A glutamate ringed by a nanobody's hydroxyl groups and a lysine is the most distinctive residue of this site, which spans a helix and a neighbouring strand of a BON domain protein from Thalassoglobus. All structures and binding effects here come from computation rather than measurement, and may be mistaken.

Target: MPNAISHETSTSKDLVRRVCRAITELGYPEHSSVKCESDGSTVTLNGKLSSFYLLQIAQAIAMEVPGVRTVVNKIEVCGKSRKSRWY

Starting nanobody: QVQLQESGGGLVQSGGSLRLSCAASRNSSRISPNGWYRQAPGNQRELVASIYGGGLIIYVDSVKGRFTISRDIAENTVYLQMNSLNPEDTAVYYCKGIEQPGITTTLYWGKGTQVTVSS

Here is the predicted structure of the unmutated complex.
Amino acid sequence: MPNAISHETSTSKDLVRRVCRAITELGYPEHSSVKCESDGSTVTLNGKLSSFYLLQIAQAIAMEVPGVRTVVNKIEVCGKSRKSRWY
Amino acid sequence: QVQLQESGGGLVQSGGSLRLSCAASRNSSRISPNGWYRQAPGNQRELVASIYGGGLIIYVDSVKGRFTISRDIAENTVYLQMNSLNPEDTAVYYCKGIEQPGITTTLYWGKGTQVTVSS
């Protein structure tokens, strides 16, 4: 079941679910950290990704989801994660 | 006012080809045509193909290998070359454009052009 809380019967809740699914279905593991919100036909993306390439992909996919008219991309591109690989 | 202008639709026999074009009007130069959707009667509008800066191209599975999207940056125009058409490709084809000031991207739609594929 989708876990969007703010609008249980709203098309915004269904839109958020579809956008997030579309982004994660491409198979890039980092995209699972992308958070989606919507207000009408405007979708806002948040999160942190390691590259602009991944950010551009997430934005492009969100724009292809039916019902989306506007995407506000607040995803941050963080530096390399080489230190985290030492664990 | 019309911001995106499609052309190239029409009637074609099965197995034939068509080339669609879409240009942004001169007073809408901030809008970049970048893709095509289609809608058959009784269905929802579906993605056909989109092209983005950086080389990202997306096709719906049913057109892969038959359709080719391309863009002429100087003319601010997007094209869809449609080969090996079959009757299931019959639909109104809509141009999609994007405007991206800062972190916000907004989609715009053309009026549509009819493509009819007869058997």

Numbering runs sequentially along each chain, not by an antibody scheme. The glutamate, target E64, accepts hydrogen bonds from binder Y37, S50 and Y52 and forms a salt bridge with K96. In CDR3, binder I103, T105 and L107 pair their backbones with target N73, V71 and R69. Each round mutates the incumbent, the best design so far.

Round 1 concerns binder L56 in CDR2, which grazes target A60. If we introduce L56->M, predicted binding holds steady, and leucine stays. Methionine only brushes target Q56 and I57, apparently trading one marginal contact for another, although binder T104 gains packing on target V72.

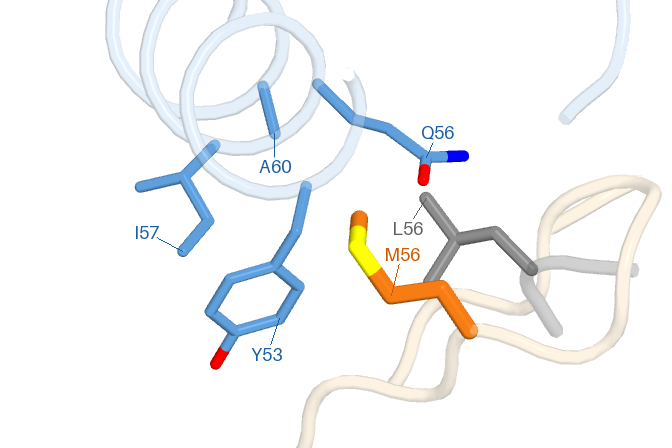
L56->M near target Y53, Q56, I57 and A60, with the old side chain gray, the new one orange and target residues blue. In every panel, a dashed line is a polar contact in that particular model; some don't hold up in repeat predictions, and the text doesn't count them.

Round 2 makes L107->Y, where the binder's leucine rests on target M63 and bonds to the backbone of R69. The mutation probably leaves the binder holding less tightly, by prediction, and is dropped. No reliable pose emerges, so poor accommodation of the larger ring is only a guess.

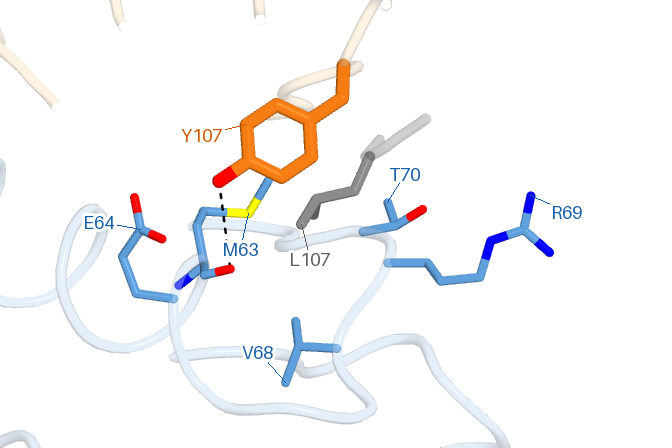
L107->Y with target M63, E64, V68, R69 and T70.

In round 3, S50->L replaces the CDR2 serine that hydrogen-bonds to target E64. Swapped into the incumbent, it impairs modelled binding and is discarded. The variant cannot be placed with confidence, but leucine is bulkier and has no hydroxyl, both plausible liabilities beside a carboxylate.

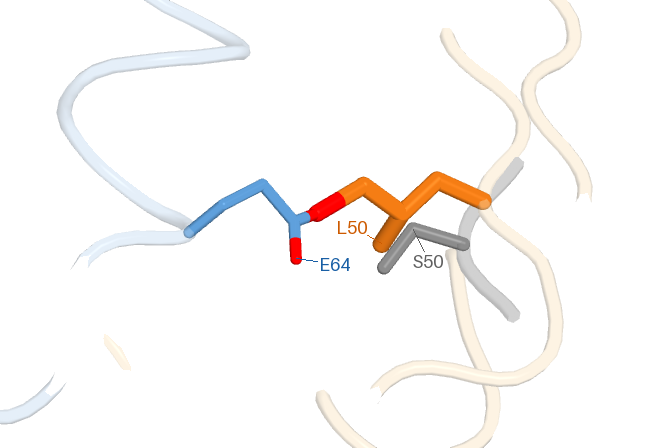
S50->L with target E64.

Round 4 returns to the binder leucine that grazes target A60, with L56->F. Put simply, the binder is predicted to stick more tightly, and it becomes the incumbent. F56 lies against target I57, A60 and I61, while binder I58 gains contact with E64. A broad, rigid ring seems to cover this nonpolar helix face better than leucine or methionine.

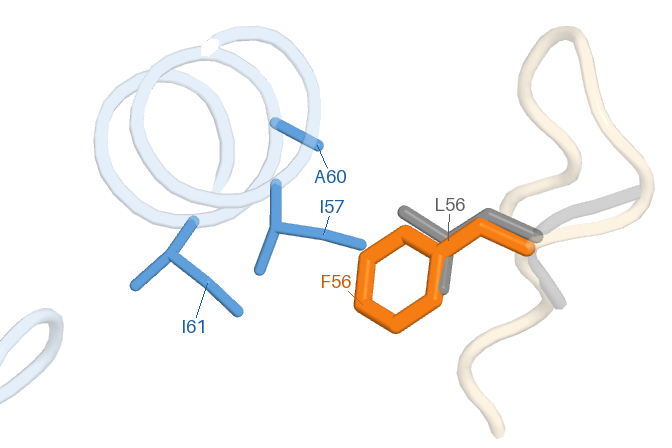
L56->F with target I57, A60 and I61.

Round 5 applies K96->F to the CDR3 lysine salt-bridged to target E64. The computed verdict is far worse binding, so lysine stays. The pose is uncertain, but the likely cost is leaving an enclosed negative charge without its counterion.

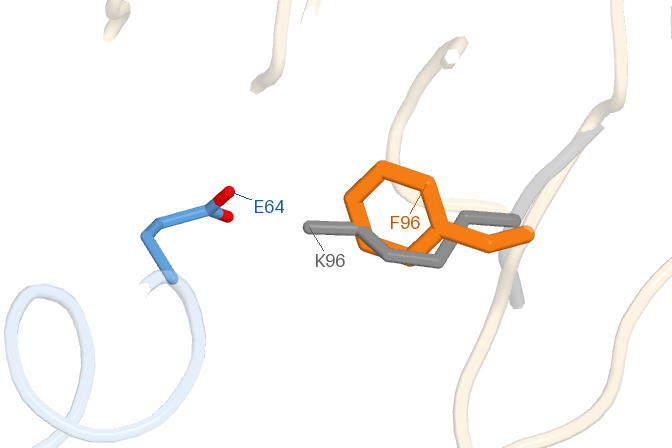
K96->F, laid onto the earlier design's pose, with target E64.

Round 6 takes up CDR3 residue Q100, which skims target Q59. With Q100->M, we see looser predicted binding, and glutamine is retained. Methionine packs against W86 near the target's C-terminus, a new contact that does not explain the decline.

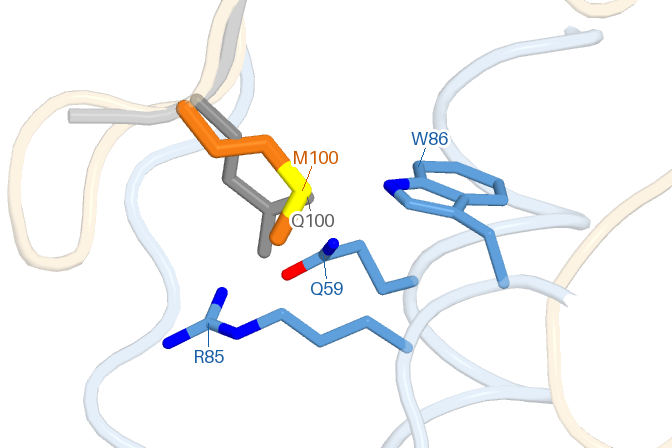
Q100->M with target Q59, R85 and W86.

Round 7 makes P101->R, at a CDR3 proline with no lasting target contact. The mutation is expected to leave the binder holding far more tightly, and it is carried forward. Arginine finds no steady partner either, so contacts do not account for the gain. Altered loop flexibility or longer-range electrostatics are possibilities.

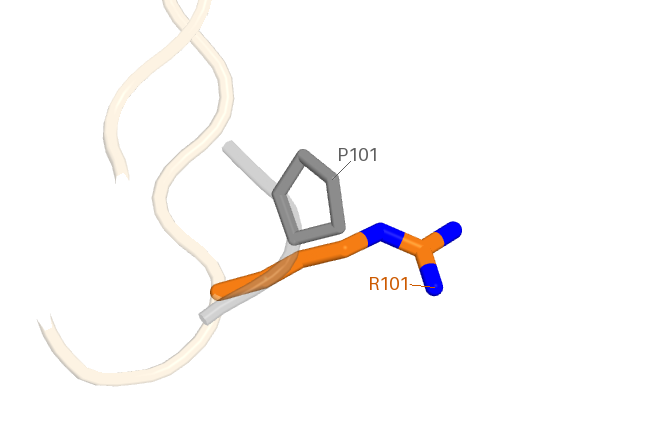
P101->R, with no target residue close enough to draw.

In round 8, K96->Y again replaces the binder's salt-bridge partner for target E64. Placed in the incumbent, it severely impairs predicted binding and is rejected. Tyrosine does hydrogen-bond to E64, but the pose shifts, and binder F56 and I103 lose their packing on target A60 and N73, respectively. Together with phenylalanine, this suggests that a neutral ring cannot stand in for a slender cation.

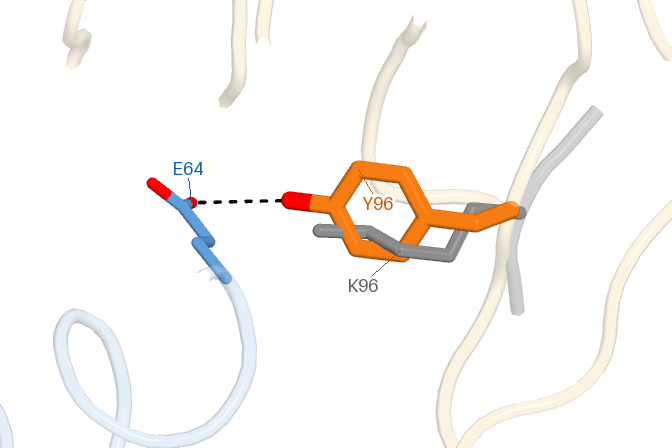
K96->Y with target E64.

Round 9 tests G54->F, at a CDR2 glycine that makes no consistent contact with the target. In short, the modelled binder sticks more tightly, and the mutation joins the incumbent. F54 settles on target Y53, Q56 and I57. The newly covered helix surface presumably outweighs the packing that binder Y52 loses on E64 and binder F56 on I57.

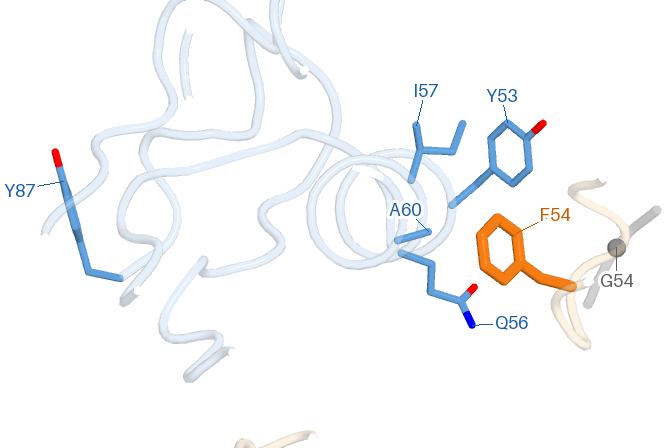
G54->F with target Y53, Q56, I57, A60 and Y87.

Round 10 brings I98->L to a CDR3 residue in glancing contact with target M63. The prediction reads as essentially no difference in binding, and isoleucine stays. Leucine touches M63 just as lightly, so the branching of this side chain appears to matter little.

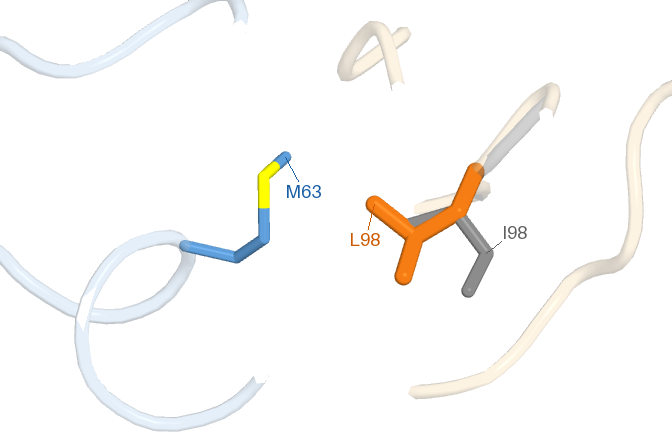
I98->L with target M63.

Round 11 revisits binder S50 and its hydrogen bond to target E64. If we introduce S50->H, computed binding is much looser, and serine remains. Histidine both hydrogen-bonds to E64 and presses against it, but binder I58 loses its contact there. Preserving the bond seems insufficient when a larger side chain crowds the site.

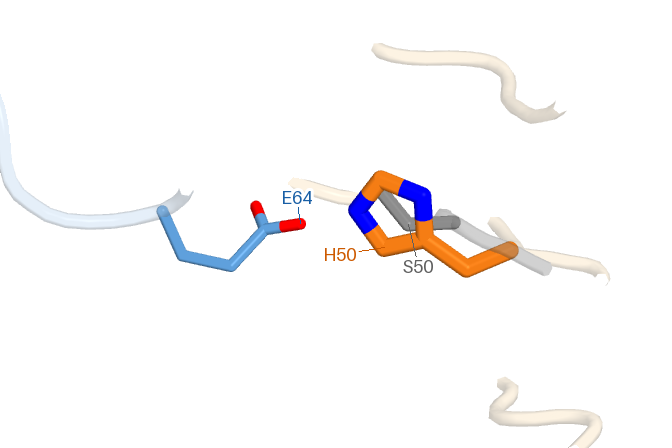
S50->H with target E64.

Round 12 makes S32->N in CDR1, where serine has no stable contact with the target. Binding is expected to stay about as tight, and the incumbent stands. Asparagine also remains unengaged, as fits a position outside the interface.

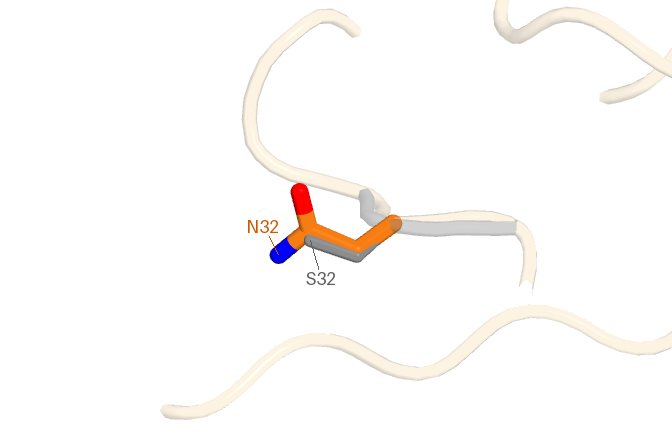
S32->N, with no target residue near enough to show.

In round 13, I98->P replaces the binder isoleucine that brushes target M63. Swapped in, it scarcely alters predicted binding and is not adopted. Proline gives up even that light touch, which suggests, as leucine does, that the contact contributes little.

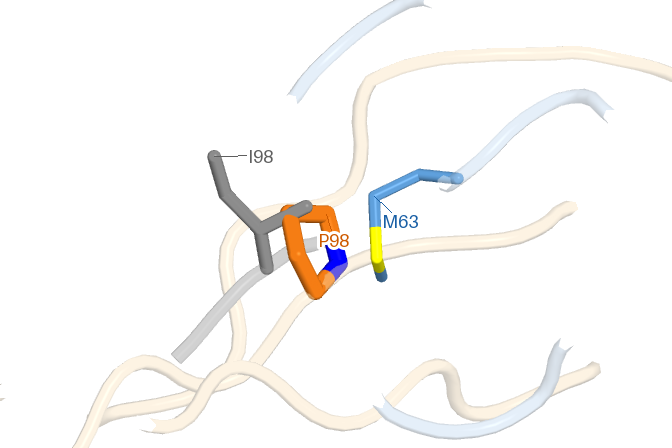
I98->P with target M63.

Round 14 tries T105->V, where the binder's threonine hydrogen-bonds to target Q59, leans on M63 and pairs with the backbone of V71. Simply put, the binder is predicted to stick much as before, and threonine stays. Valine, similar in shape, keeps the backbone bond and packs against Q59 and M63, so the hydroxyl looks dispensable.

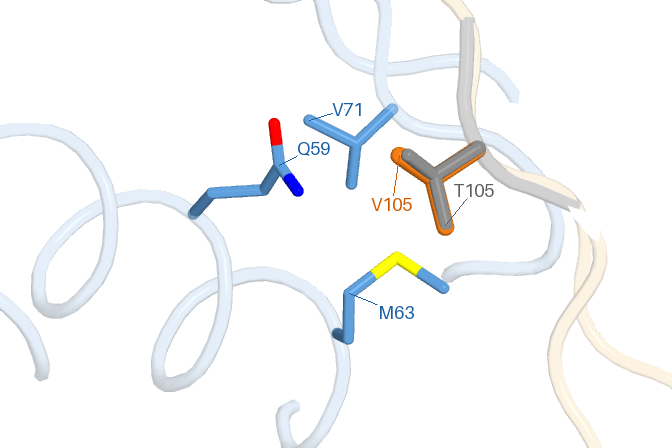
T105->V with target Q59, M63 and V71.

Round 15 exchanges the binder serine bonded to target E64 through S50->R. The computed assessment is far worse binding, and the mutation is set aside. Arginine packs on E64 and forms a salt bridge with it, and binder T104 gains contact with target V72. However, binder F56 loses its packing on target A60 and I61, as does I58 on E64. As with leucine and histidine, size is the probable trouble, even with a complementary charge.

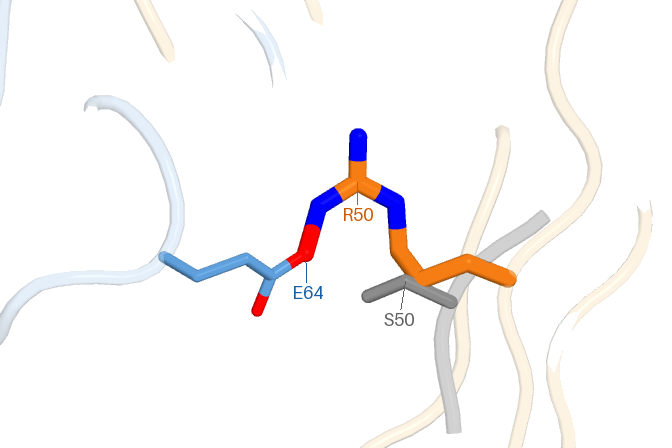
S50->R with target E64.

Round 16 examines binder I103, which lies against target V72 and N73 and bonds to the latter's backbone. On introducing I103->N, we see roughly steady predicted binding, and the incumbent is unchanged. Asparagine loses the V72 contact but keeps the packing and backbone bond with N73, implying that the backbone matters more here than a nonpolar side chain.

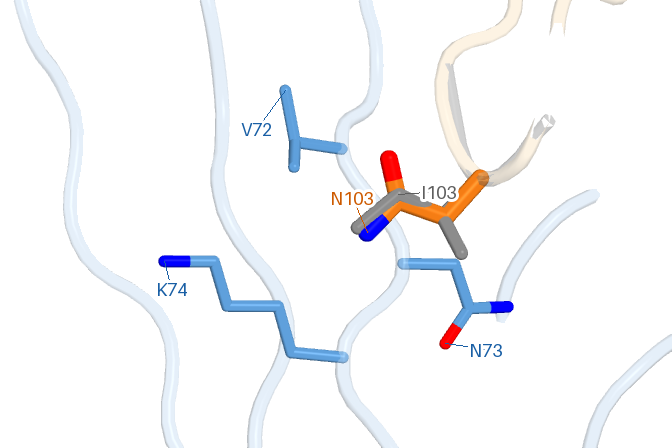
I103->N with target V72, N73 and K74.

The best design overall carries G54->F, L56->F and P101->R. It is predicted to bind far better than the starting nanobody, and its interface is modelled with confidence.

Final nanobody: QVQLQESGGGLVQSGGSLRLSCAASRNSSRISPNGWYRQAPGNQRELVASIYGFGFIIYVDSVKGRFTISRDIAENTVYLQMNSLNPEDTAVYYCKGIEQRGITTTLYWGKGTQVTVSS

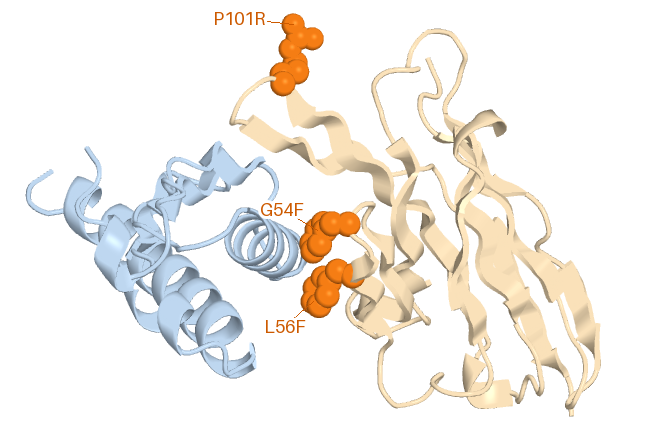
The final complex, with the target pale blue, the binder pale orange and side chains that differ from the start as orange spheres.

The predictions favor a binder that surrounds target E64 with closely fitted polar groups: lysine at 96, a small serine at 50, and the hydroxyls of Y37 and Y52, though these tyrosines are untested by mutation. They favor phenylalanines at binder positions 54 and 56 to cover the target helix from Y53 to I61, and arginine at 101 for reasons the contacts leave open.

Along target R69 to N73, the models favor backbone pairing through binder positions 103, 105 and 107. Asparagine is tolerated at 103 and valine at 105, while leucine is preferred to tyrosine at 107, beside target M63. Methionine at binder position 100 is also disfavored. Above all, the predictions warn against bulk at 50 and neutral aromatics at 96, even when the replacement can bond to the glutamate.